# Notes on a Minibinder for UPF0301 Protein CML89_05690

Phe33 stood out on this site: a bulky aromatic side chain on a target strand, available for a binder to cover. The target was UPF0301 protein CML89_05690 from a Rhodobiaceae bacterium. Near Phe33 lay more hydrophobic surface, including Phe7 and Ile149, while Lys143 added a positive charge. All structures and outcomes in these notes were computed, not measured, so real binding could turn out differently.

Target: MDKNITFEGSLLIASKSMPDPRFSKSVILLINFSSDGAMGIVLNRPHKINLKDVLKDMNISQISLNANIPIFNGGPVSIDKGFLLHNSEIILEDSIEINGANCFLNSSKDSLSSLCMEEINSGVNLYLGCCGWSPGQLENELKSNDWIISNADTDLIFNGNYNSIWERAIERIGFNINNLSNESGIA

The binder was a 69-residue minibinder with three helices. In the starting design, Ile41 and Met45 on helix 2 packed against the target's Ile149, and Val50 in the following loop covered Phe33. On helix 3, the side chain of Gln66 hydrogen-bonded to the target backbone at Trp147 and Ile149.

Starting design: SPEESLRRYIEEVKAEARRYIAENAGSRDPATRRRLALVRILDRMAVIGVFDTFTEEELRAFLRNQLGQ

In silico complex, binder last:
């Protein structure tokens, strides 16, 4: 089996039965999933830090700051690391396309610095930190139906109010909402 | 054996996923397209071995919950 193939571009949508209150109503973009564990970025937890302070914390030299980029808490791991998610209207060196999402990932300090000097006000979000799963952990959570799987969608990530991302993701599943609450309880 | 039964069932899941993909790839119905995207993800999970740690019963329950059955 090819265990190095990932399914980047998948969303993990917290189900009604999610037992961990830290992930209640969370939506996670899964960026790596293999036998060695998994990594994802929480999409719907805004961060209060401003962009100037992020650049200072990253030791990026004083630059002309023209961009207005939303900043999010991507998860509790590597909180000093920045992950840019951007659509195809943004061109950055060394971005990796997230399979099936029409979305691009970039974690370069140089790319962040360059982007901040541009007059950018849409199509890119900055996430500080990420989520990690130990080997076997995400599989066990899937067995427990803690997560609903969906394809990633650039509308969901970049358009609309981040406070409504979970509700909008659930609505896209729509016709299965009764099944989610039922969890095979009748079976 | 339980391992052989699971492996056989995983192959059945992959075969069913591929049939669904082939039959619906051209659909413009939004609900069908969402289900198609989900079925593609499930096929990829099977290919990379995610389900290898399941029991057959766990996998059947998981698929029921994700596919709304």
């Amino acid at each position: 089996m090819d265990k190095n193939i990932t399914f980047e571009g998948s969303l993990l949508i917290a189900s009604k039965s999610m037992p961990d209150p830290r992930f209640s109503k969370s939506v996670i973009l899964l960026i790596n999933f293999s036998s060695d564990g998994a990594m994802g970025i929480v999409l719907n937890r805004p961060h209060k830090i401003n962009l100037k302070d992020v650049l200072k914390d990253m030791n990026i030299s004083q630059i002309s700051l023209n961009a207005n980029i939303p900043i999010f808490n991507g998860g509790p791991v590597s909180i000093d690391k920045g992950f840019l998610l951007h659509n195809s209207e943004i061109i950055l060196e060394d971005s990796i396309e997230i399979n099936g999402a029409n979305c691009f990932l970039n974690s370069s300090k140089d790319s962040l610095s360059s982007l901040c000097m541009e007059e950018i006000n849409s199509g890119v979000n900055l996430y500080l930190g990420c989520c990690g799963w130990s080997p076997g952990q995400l599989e066990n959570e899937l067995k427990s139906n803690d997560w609903i799987i969906s394809n990633a969608d650039t509308d969901l990530i970049f358009n609309g109010n981040y406070n409504s991302i979970w509700e909008r993701a659930i609505e896209r599943i729509g016709f299965n909402i009764n099944n989610l609450s039922n969890e095979s309880g009748i079976a | 054996s339980p391992e052989e039964s699971l492996r056989r069932y995983i192959e059945e899941v992959k075969a069913e996923a591929r049939r669904y993909i082939a039959e619906n790839a051209g659909s413009r119905d939004p609900a069908t397209r969402r289900r198609l995207a989900l079925v593609r993800i499930l096929d990829r999970m099977a290919v990379i071995g995610v389900f290898d740690t399941f029991t057959e019963e766990e996998l059947r329950a998981f698929l029921r919950n994700q596919l709304g059955q």

## 1. Y9F and E16D

The predicted effect of Y9F and E16D on binding, judged against the starting design, was a large improvement. Both positions sit on helix 1, and neither had held a steady contact with the target. After the swaps, Phe9 packed on the target's Glu183 and Ser184, while Asp16 hydrogen-bonded to Ser184 and packed on Ile186. The binder also shifted, and its Arg35 gained a hydrogen bond to the backbone of Gly185. The new contacts plausibly helped, but the two swaps were not separated. Phe9 and Asp16 were carried forward in the new incumbent.

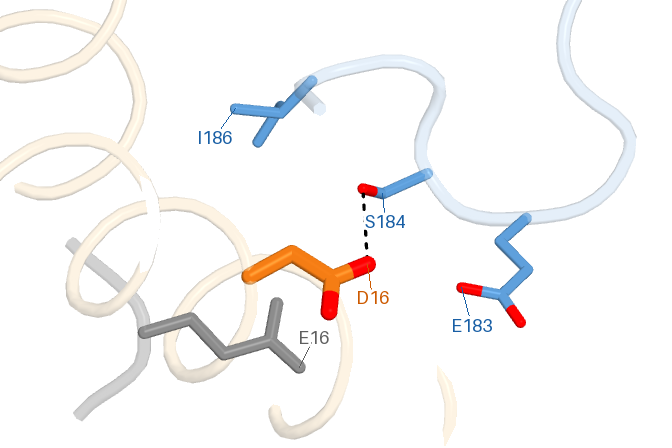
Close-up of E16D, with the old side chain in gray, the new one in orange and the target's Glu183, Ser184 and Ile186 in blue. Each close-up shows one of several predicted models, with close polar atoms joined by dashes; only those that persist from model to model count as bonds in the text.

## 2. R35E and V39L

Seemingly, the modelled affinity of the R35E and V39L variant was far lower than the incumbent's, which stayed in place. On helix 2, Arg35 had hydrogen-bonded through its side chain to the target backbone at Gly185 and Ile186, and Val39 had packed on Ile186. The variant gave no dependable placement, so its new contacts could not be read. Reversing the charge at position 35 probably cost that hydrogen bonding, though V39L may have contributed.

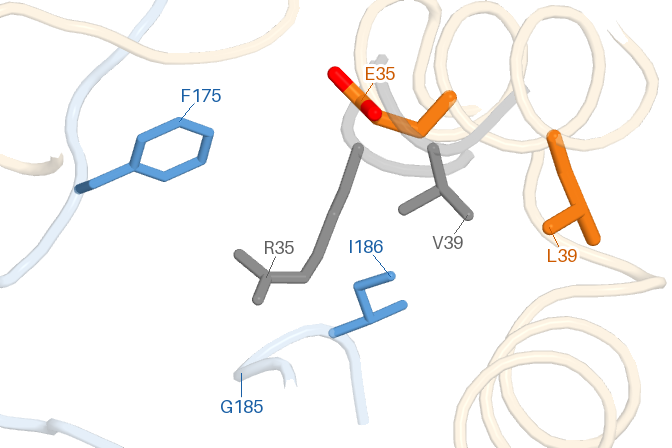
Close-up of R35E and V39L, the variant laid onto the earlier design's pose, with the target's Phe175, Gly185 and Ile186.

## 3. M45N and F54I

By the model's reckoning, M45N and F54I together appeared to compromise binding severely, and neither was kept. Met45, on helix 2, had packed on the target's Phe7 and Ile149. Phe54, in the loop before helix 3, had covered Leu142 and Lys143. No trustworthy pose emerged for the variant. A polar asparagine was likely a poor match for the hydrophobic pair beside position 45, but the loss of the aromatic ring at 54 could not be ruled out as a cause.

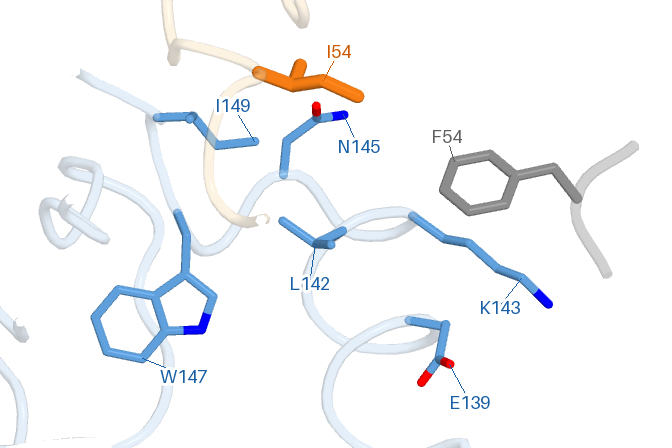
Close-up of F54I, the variant laid onto the earlier design's pose, with the target's Glu139, Leu142, Lys143, Asn145, Trp147 and Ile149.

## 4. V13A and D16S

The predicted effect of V13A and D16S on binding, compared with the incumbent, was neutral, so the incumbent stood. On helix 1, Val13 had made only marginal contact with the target's Ser184 and Ile186, whereas Asp16 had hydrogen-bonded to Ser184 and packed on Ile186. Neither Ala13 nor Ser16 kept a steady contact, and the shifted pose also lost Arg35's hydrogen bond to Gly185. Since the outcome barely moved, these edge contacts were probably not decisive in this setting.

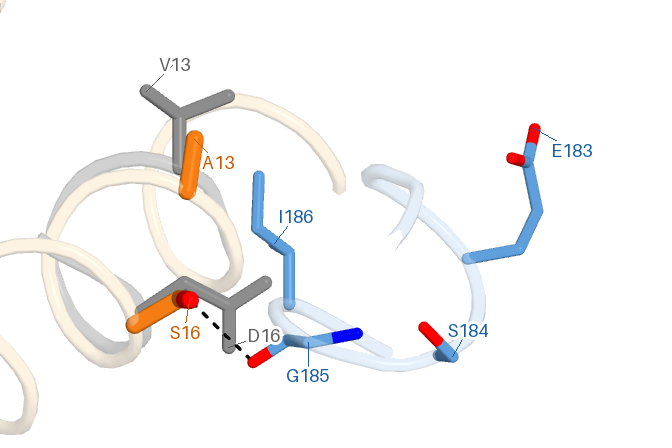
Close-up of D16S and V13A, with the target's Glu183, Ser184, Gly185 and Ile186.

## 5. I48M and F54H

Seemingly, the design carrying I48M and F54H had a much lower predicted affinity than the incumbent, which remained the reference. Ile48, near the end of helix 2, had packed on the target's Phe33, and Phe54 had packed on Leu142 and Lys143. The model did not settle on a reliable pose. Methionine is still hydrophobic, so lost greasiness does not explain a problem at 48. Histidine is more polar than phenylalanine, which may have weakened the cover over Leu142.

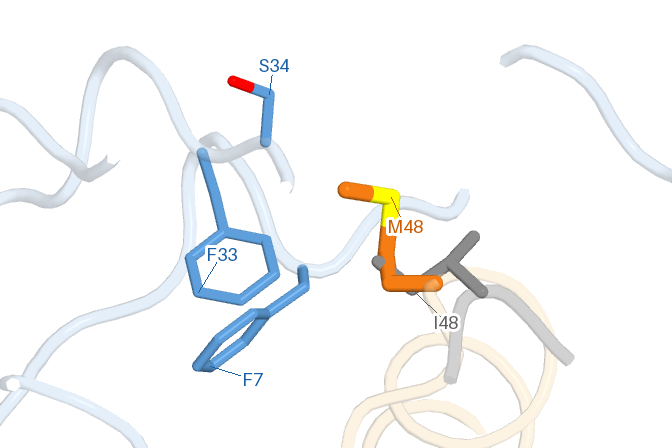
Close-up of I48M, the variant laid onto the earlier design's pose, with the target's Phe7, Phe33 and Ser34.

## 6. V50H and A61N

On the model's evidence, V50H and A61N appeared to compromise binding heavily, and the incumbent was unchanged. Val50 had packed in the loop against two target aromatics, Phe7 and Phe33. Ala61, on helix 3, had only brushed Asn145. The variant's placement was too uncertain to show what replaced those contacts. Histidine's polarity was probably a poor fit between the two phenylalanines, though the bulkier Asn61 was never tested alone.

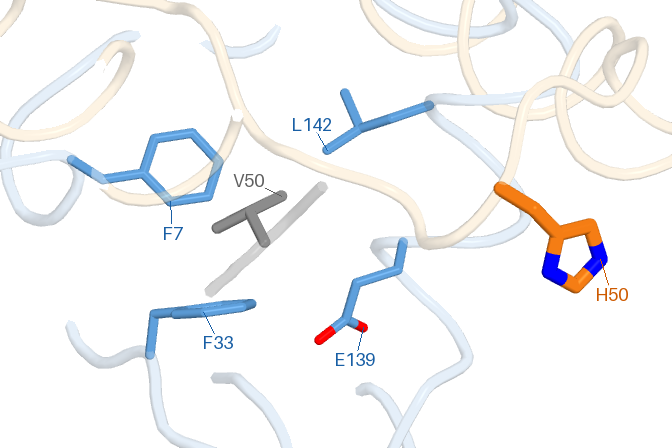
Close-up of V50H, the variant laid onto the earlier design's pose, with the target's Phe7, Phe33, Glu139 and Leu142.

## 7. V47L and F54W

The predicted effect of V47L and F54W on binding was neutral against the incumbent, and neither swap was adopted. Position 47, on helix 2, had no steady target contact before or after. Trp54 packed on the target's Leu142 and Lys143 just as Phe54 had. Elsewhere, Val50 lost its packing on Phe7, and the backbone hydrogen bond from Thr53 to Lys143 disappeared. Tryptophan, also large, aromatic and hydrophobic, could apparently do phenylalanine's job here.

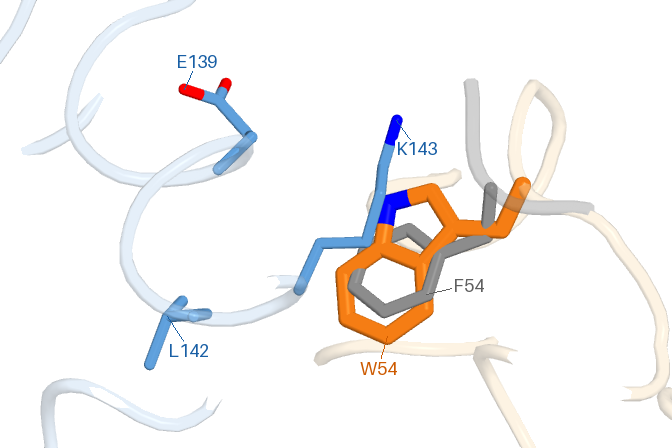
Close-up of F54W, with the target's Glu139, Leu142 and Lys143.

## 8. R44L and L63E

Seemingly, the R44L and L63E variant's computed affinity was far below that of the incumbent, which was retained. Arg44, on helix 2, had packed on the target's Thr6, and Leu63, on helix 3, had made slight contact with Ser184. No firm pose was available for comparison. Exchanging a hydrophobic leucine for a charged glutamate at 63 is a plausible source of trouble, but the pairing left the role of R44L open.

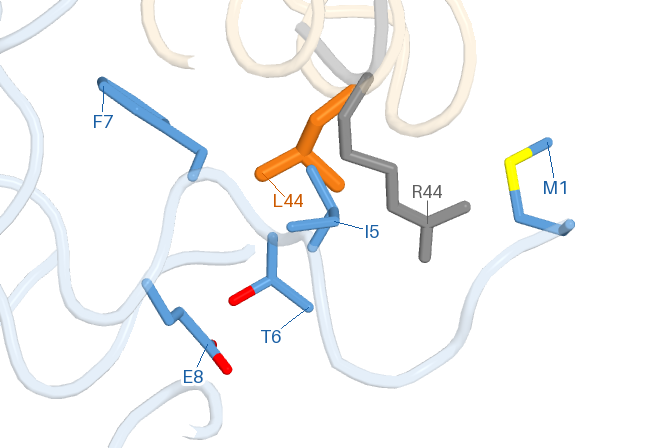
Close-up of R44L, the variant laid onto the earlier design's pose, with the target's Met1, Ile5, Thr6, Phe7 and Glu8.

## 9. I48L and E58Q

According to the prediction, I48L and E58Q appeared to compromise binding greatly, leaving the incumbent as it was. Ile48 had packed on the target's Phe33, and Glu58, on helix 3, had packed on Lys143. In the shifted pose, Leu48 instead met Ile49 and Val54 of the target, while Gln58 met Ile79. Arg34's packing on Arg172, Arg35's hydrogen bond to Gly185 and Met45's packing on Ile149 were all lost. Removing the negative charge opposite Lys143 may have loosened the original placement, though I48L could equally have mattered.

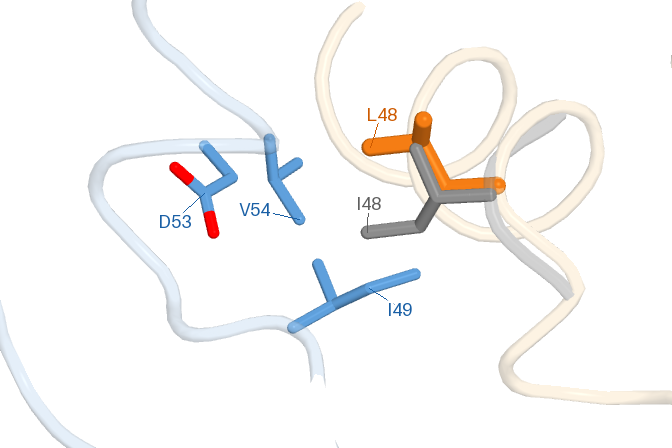
Close-up of I48L, the old binder laid onto the new pose, with the target's Ile49, Asp53 and Val54.

## 10. Y20F and T53E

The predicted effect of Y20F and T53E, judged against the incumbent, was a large reduction in binding, so neither went forward. Tyr20, on helix 1, had packed on the target's Ile186, a contact Phe20 did not keep. Residue 53, in the loop, held its backbone hydrogen bond to Lys143 despite the new side chain. The pose moved: Leu38 and Gln66 lost packing on Ile149, while Ile41 gained Ser150 and Ile48 gained Ile5. These mixed changes do not fully explain so large a drop.

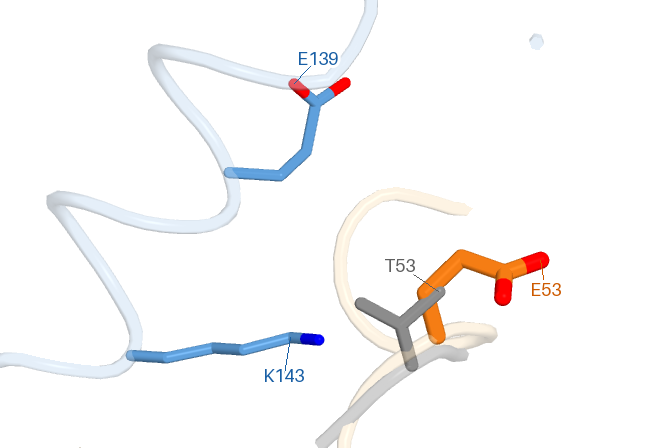
Close-up of T53E, with the target's Glu139 and Lys143.

## 11. R40Q and R44Q

Seemingly, the R40Q and R44Q variant's predicted affinity was higher than the incumbent's, a clear gain though not a dramatic one. Both positions lie on helix 2. Gln40 still packed on the target's Ile5, as Arg40 had. Gln44 kept the packing on Thr6 and added a side-chain hydrogen bond to the backbone of Phe7, which may have helped. Gln66 lost its packing on Ile149. The swaps came as a pair, so the credit stays shared. Gln40 and Gln44 joined Phe9 and Asp16 in the new incumbent.

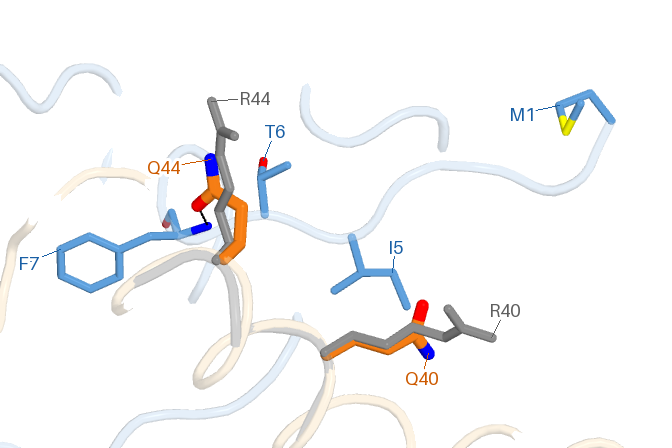
Close-up of R44Q and R40Q, with the target's Met1, Ile5, Thr6 and Phe7.

## 12. E12F and F54R

In the model, E12F and F54R appeared to compromise binding strongly, and the incumbent held. Glu12, on helix 1, had no steady target contact, while Phe54 had packed on the target's Leu142 and Lys143. The variant had no pose worth interpreting. Arginine at 54 would put a positive charge near the positive Lys143, a likely source of repulsion, although E12F was not tested separately.

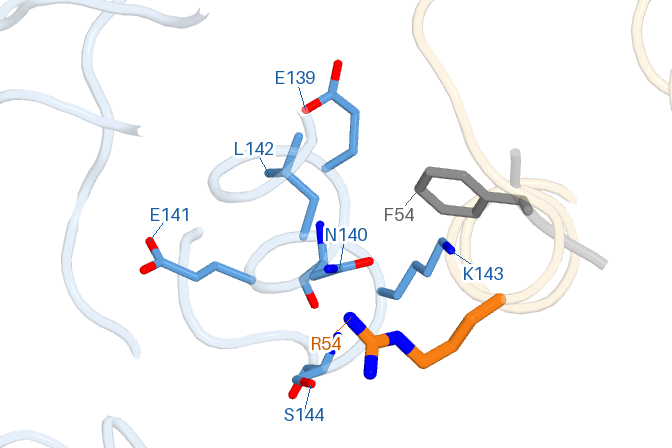
Close-up of F54R, the variant laid onto the earlier design's pose, with the target's Glu139, Asn140, Glu141, Leu142, Lys143 and Ser144.

## 13. A37L and L63A

The predicted effect of A37L and L63A on binding was a large reduction relative to the incumbent, which was kept. Ala37, on helix 2, had packed on the target's Asn151. Leu63, on helix 3, had no steady target contact in this incumbent. No settled pose showed where the new side chains went. Leucine's extra bulk may have crowded the space beside Asn151, but shrinking residue 63 may also have done harm.

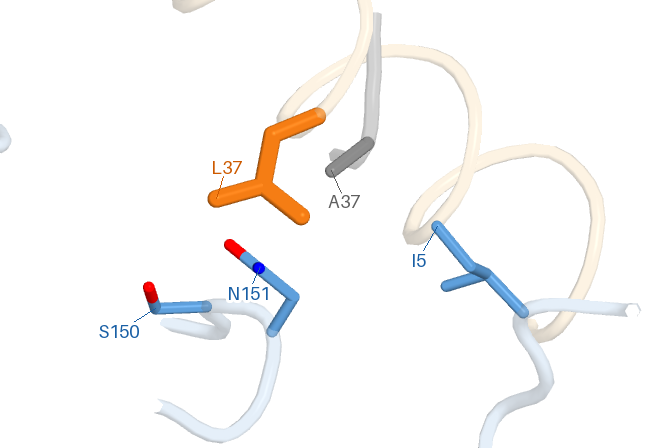
Close-up of A37L, the variant laid onto the earlier design's pose, with the target's Ile5, Ser150 and Asn151.

## 14. Q40M and L67K

Seemingly, the variant with Q40M and L67K had a far lower modelled affinity than the incumbent, so both swaps were dropped. Gln40 had packed on the target's Ile5. Leu67, near the end of helix 3, had lightly touched Ile177, Leu180 and Ile186. The model offered no clear replacement for these contacts. A charged lysine suits that hydrophobic trio poorly and is a reasonable suspect, but Q40M was not cleared.

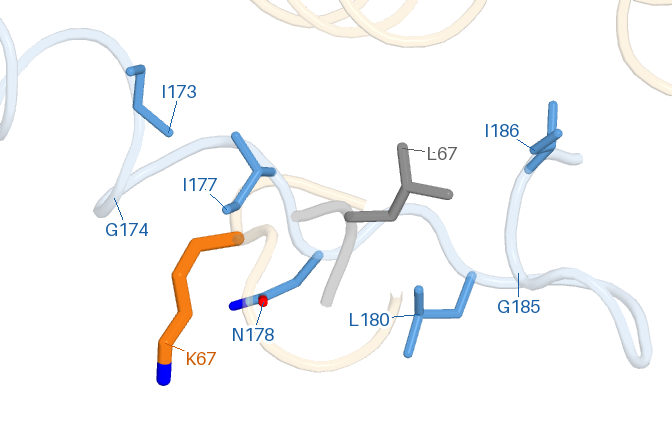
Close-up of L67K, the variant laid onto the earlier design's pose, with the target's Ile173, Gly174, Ile177, Asn178, Leu180, Gly185 and Ile186.

## 15. V13L and A17Y

From the prediction, V13L and A17Y appeared to be neutral for binding, and the incumbent was not replaced. Val13 had only grazed the target's Ile186, and Ala17 had no steady contact. Neither Leu13 nor Tyr17 established one. Asp16 lost its packing on Ile186, while Gln66 gained packing on Ile149. With no firm contact made by either new side chain, little change was perhaps unsurprising.

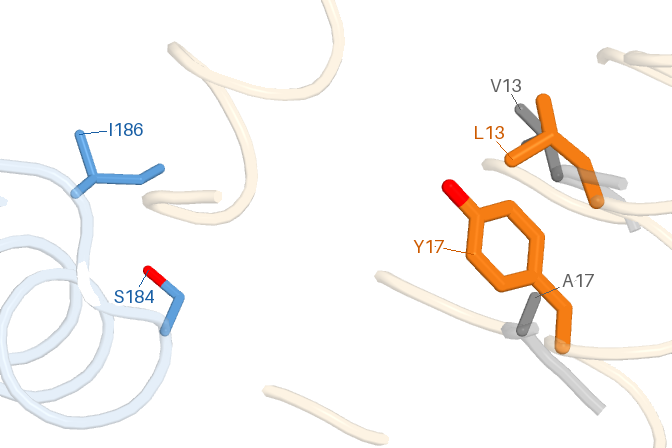
Close-up of V13L and A17Y, with the target's Ser184 and Ile186.

## The final design

The best design overall was the one carrying Y9F, E16D, R40Q and R44Q. It was predicted to bind far better than the starting design.

Final design: SPEESLRRFIEEVKADARRYIAENAGSRDPATRRRLALVQILDQMAVIGVFDTFTEEELRAFLRNQLGQ

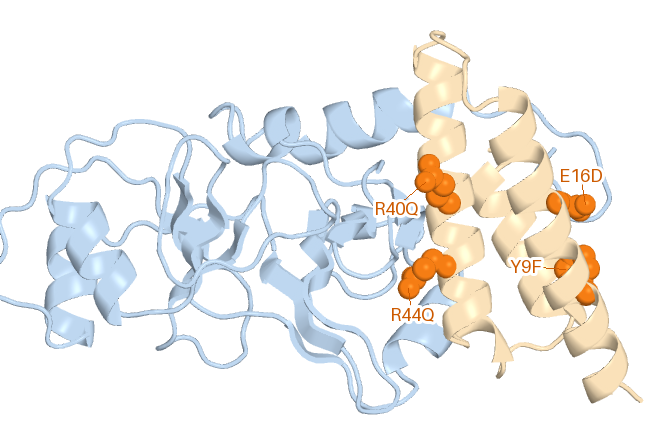
The whole final complex, with the target in pale blue, the binder in pale orange and the side chains that differ from the start as orange spheres.

## What this target wants from a binder

The predictions favor a hydrophobic core on the binder, with Ile41 and Met45 against the target's Phe7 and Ile149, and Ile48 and Val50 against Phe33. Polar swaps at 45 and 50 are best avoided, and even leucine or methionine at 48 appeared only in designs predicted to be much weaker. At 54, a large hydrophobic aromatic looks safest: tryptophan was tolerated, while isoleucine, histidine and arginine all sat in weakened pairs. Glu58 suits Lys143 by charge.

Around this core, polar side chains seem useful where they meet the target's backbone: Gln44 at Phe7, and Gln66 at Trp147 and Ile149. Small Ala37 fits beside Asn151. Positions 13 and 16 on helix 1 look more forgiving. Negative charge at 35 or 63, and positive charge at 67, are poor bets. Most of these warnings come from paired swaps, so they are leads to test one at a time, not settled rules.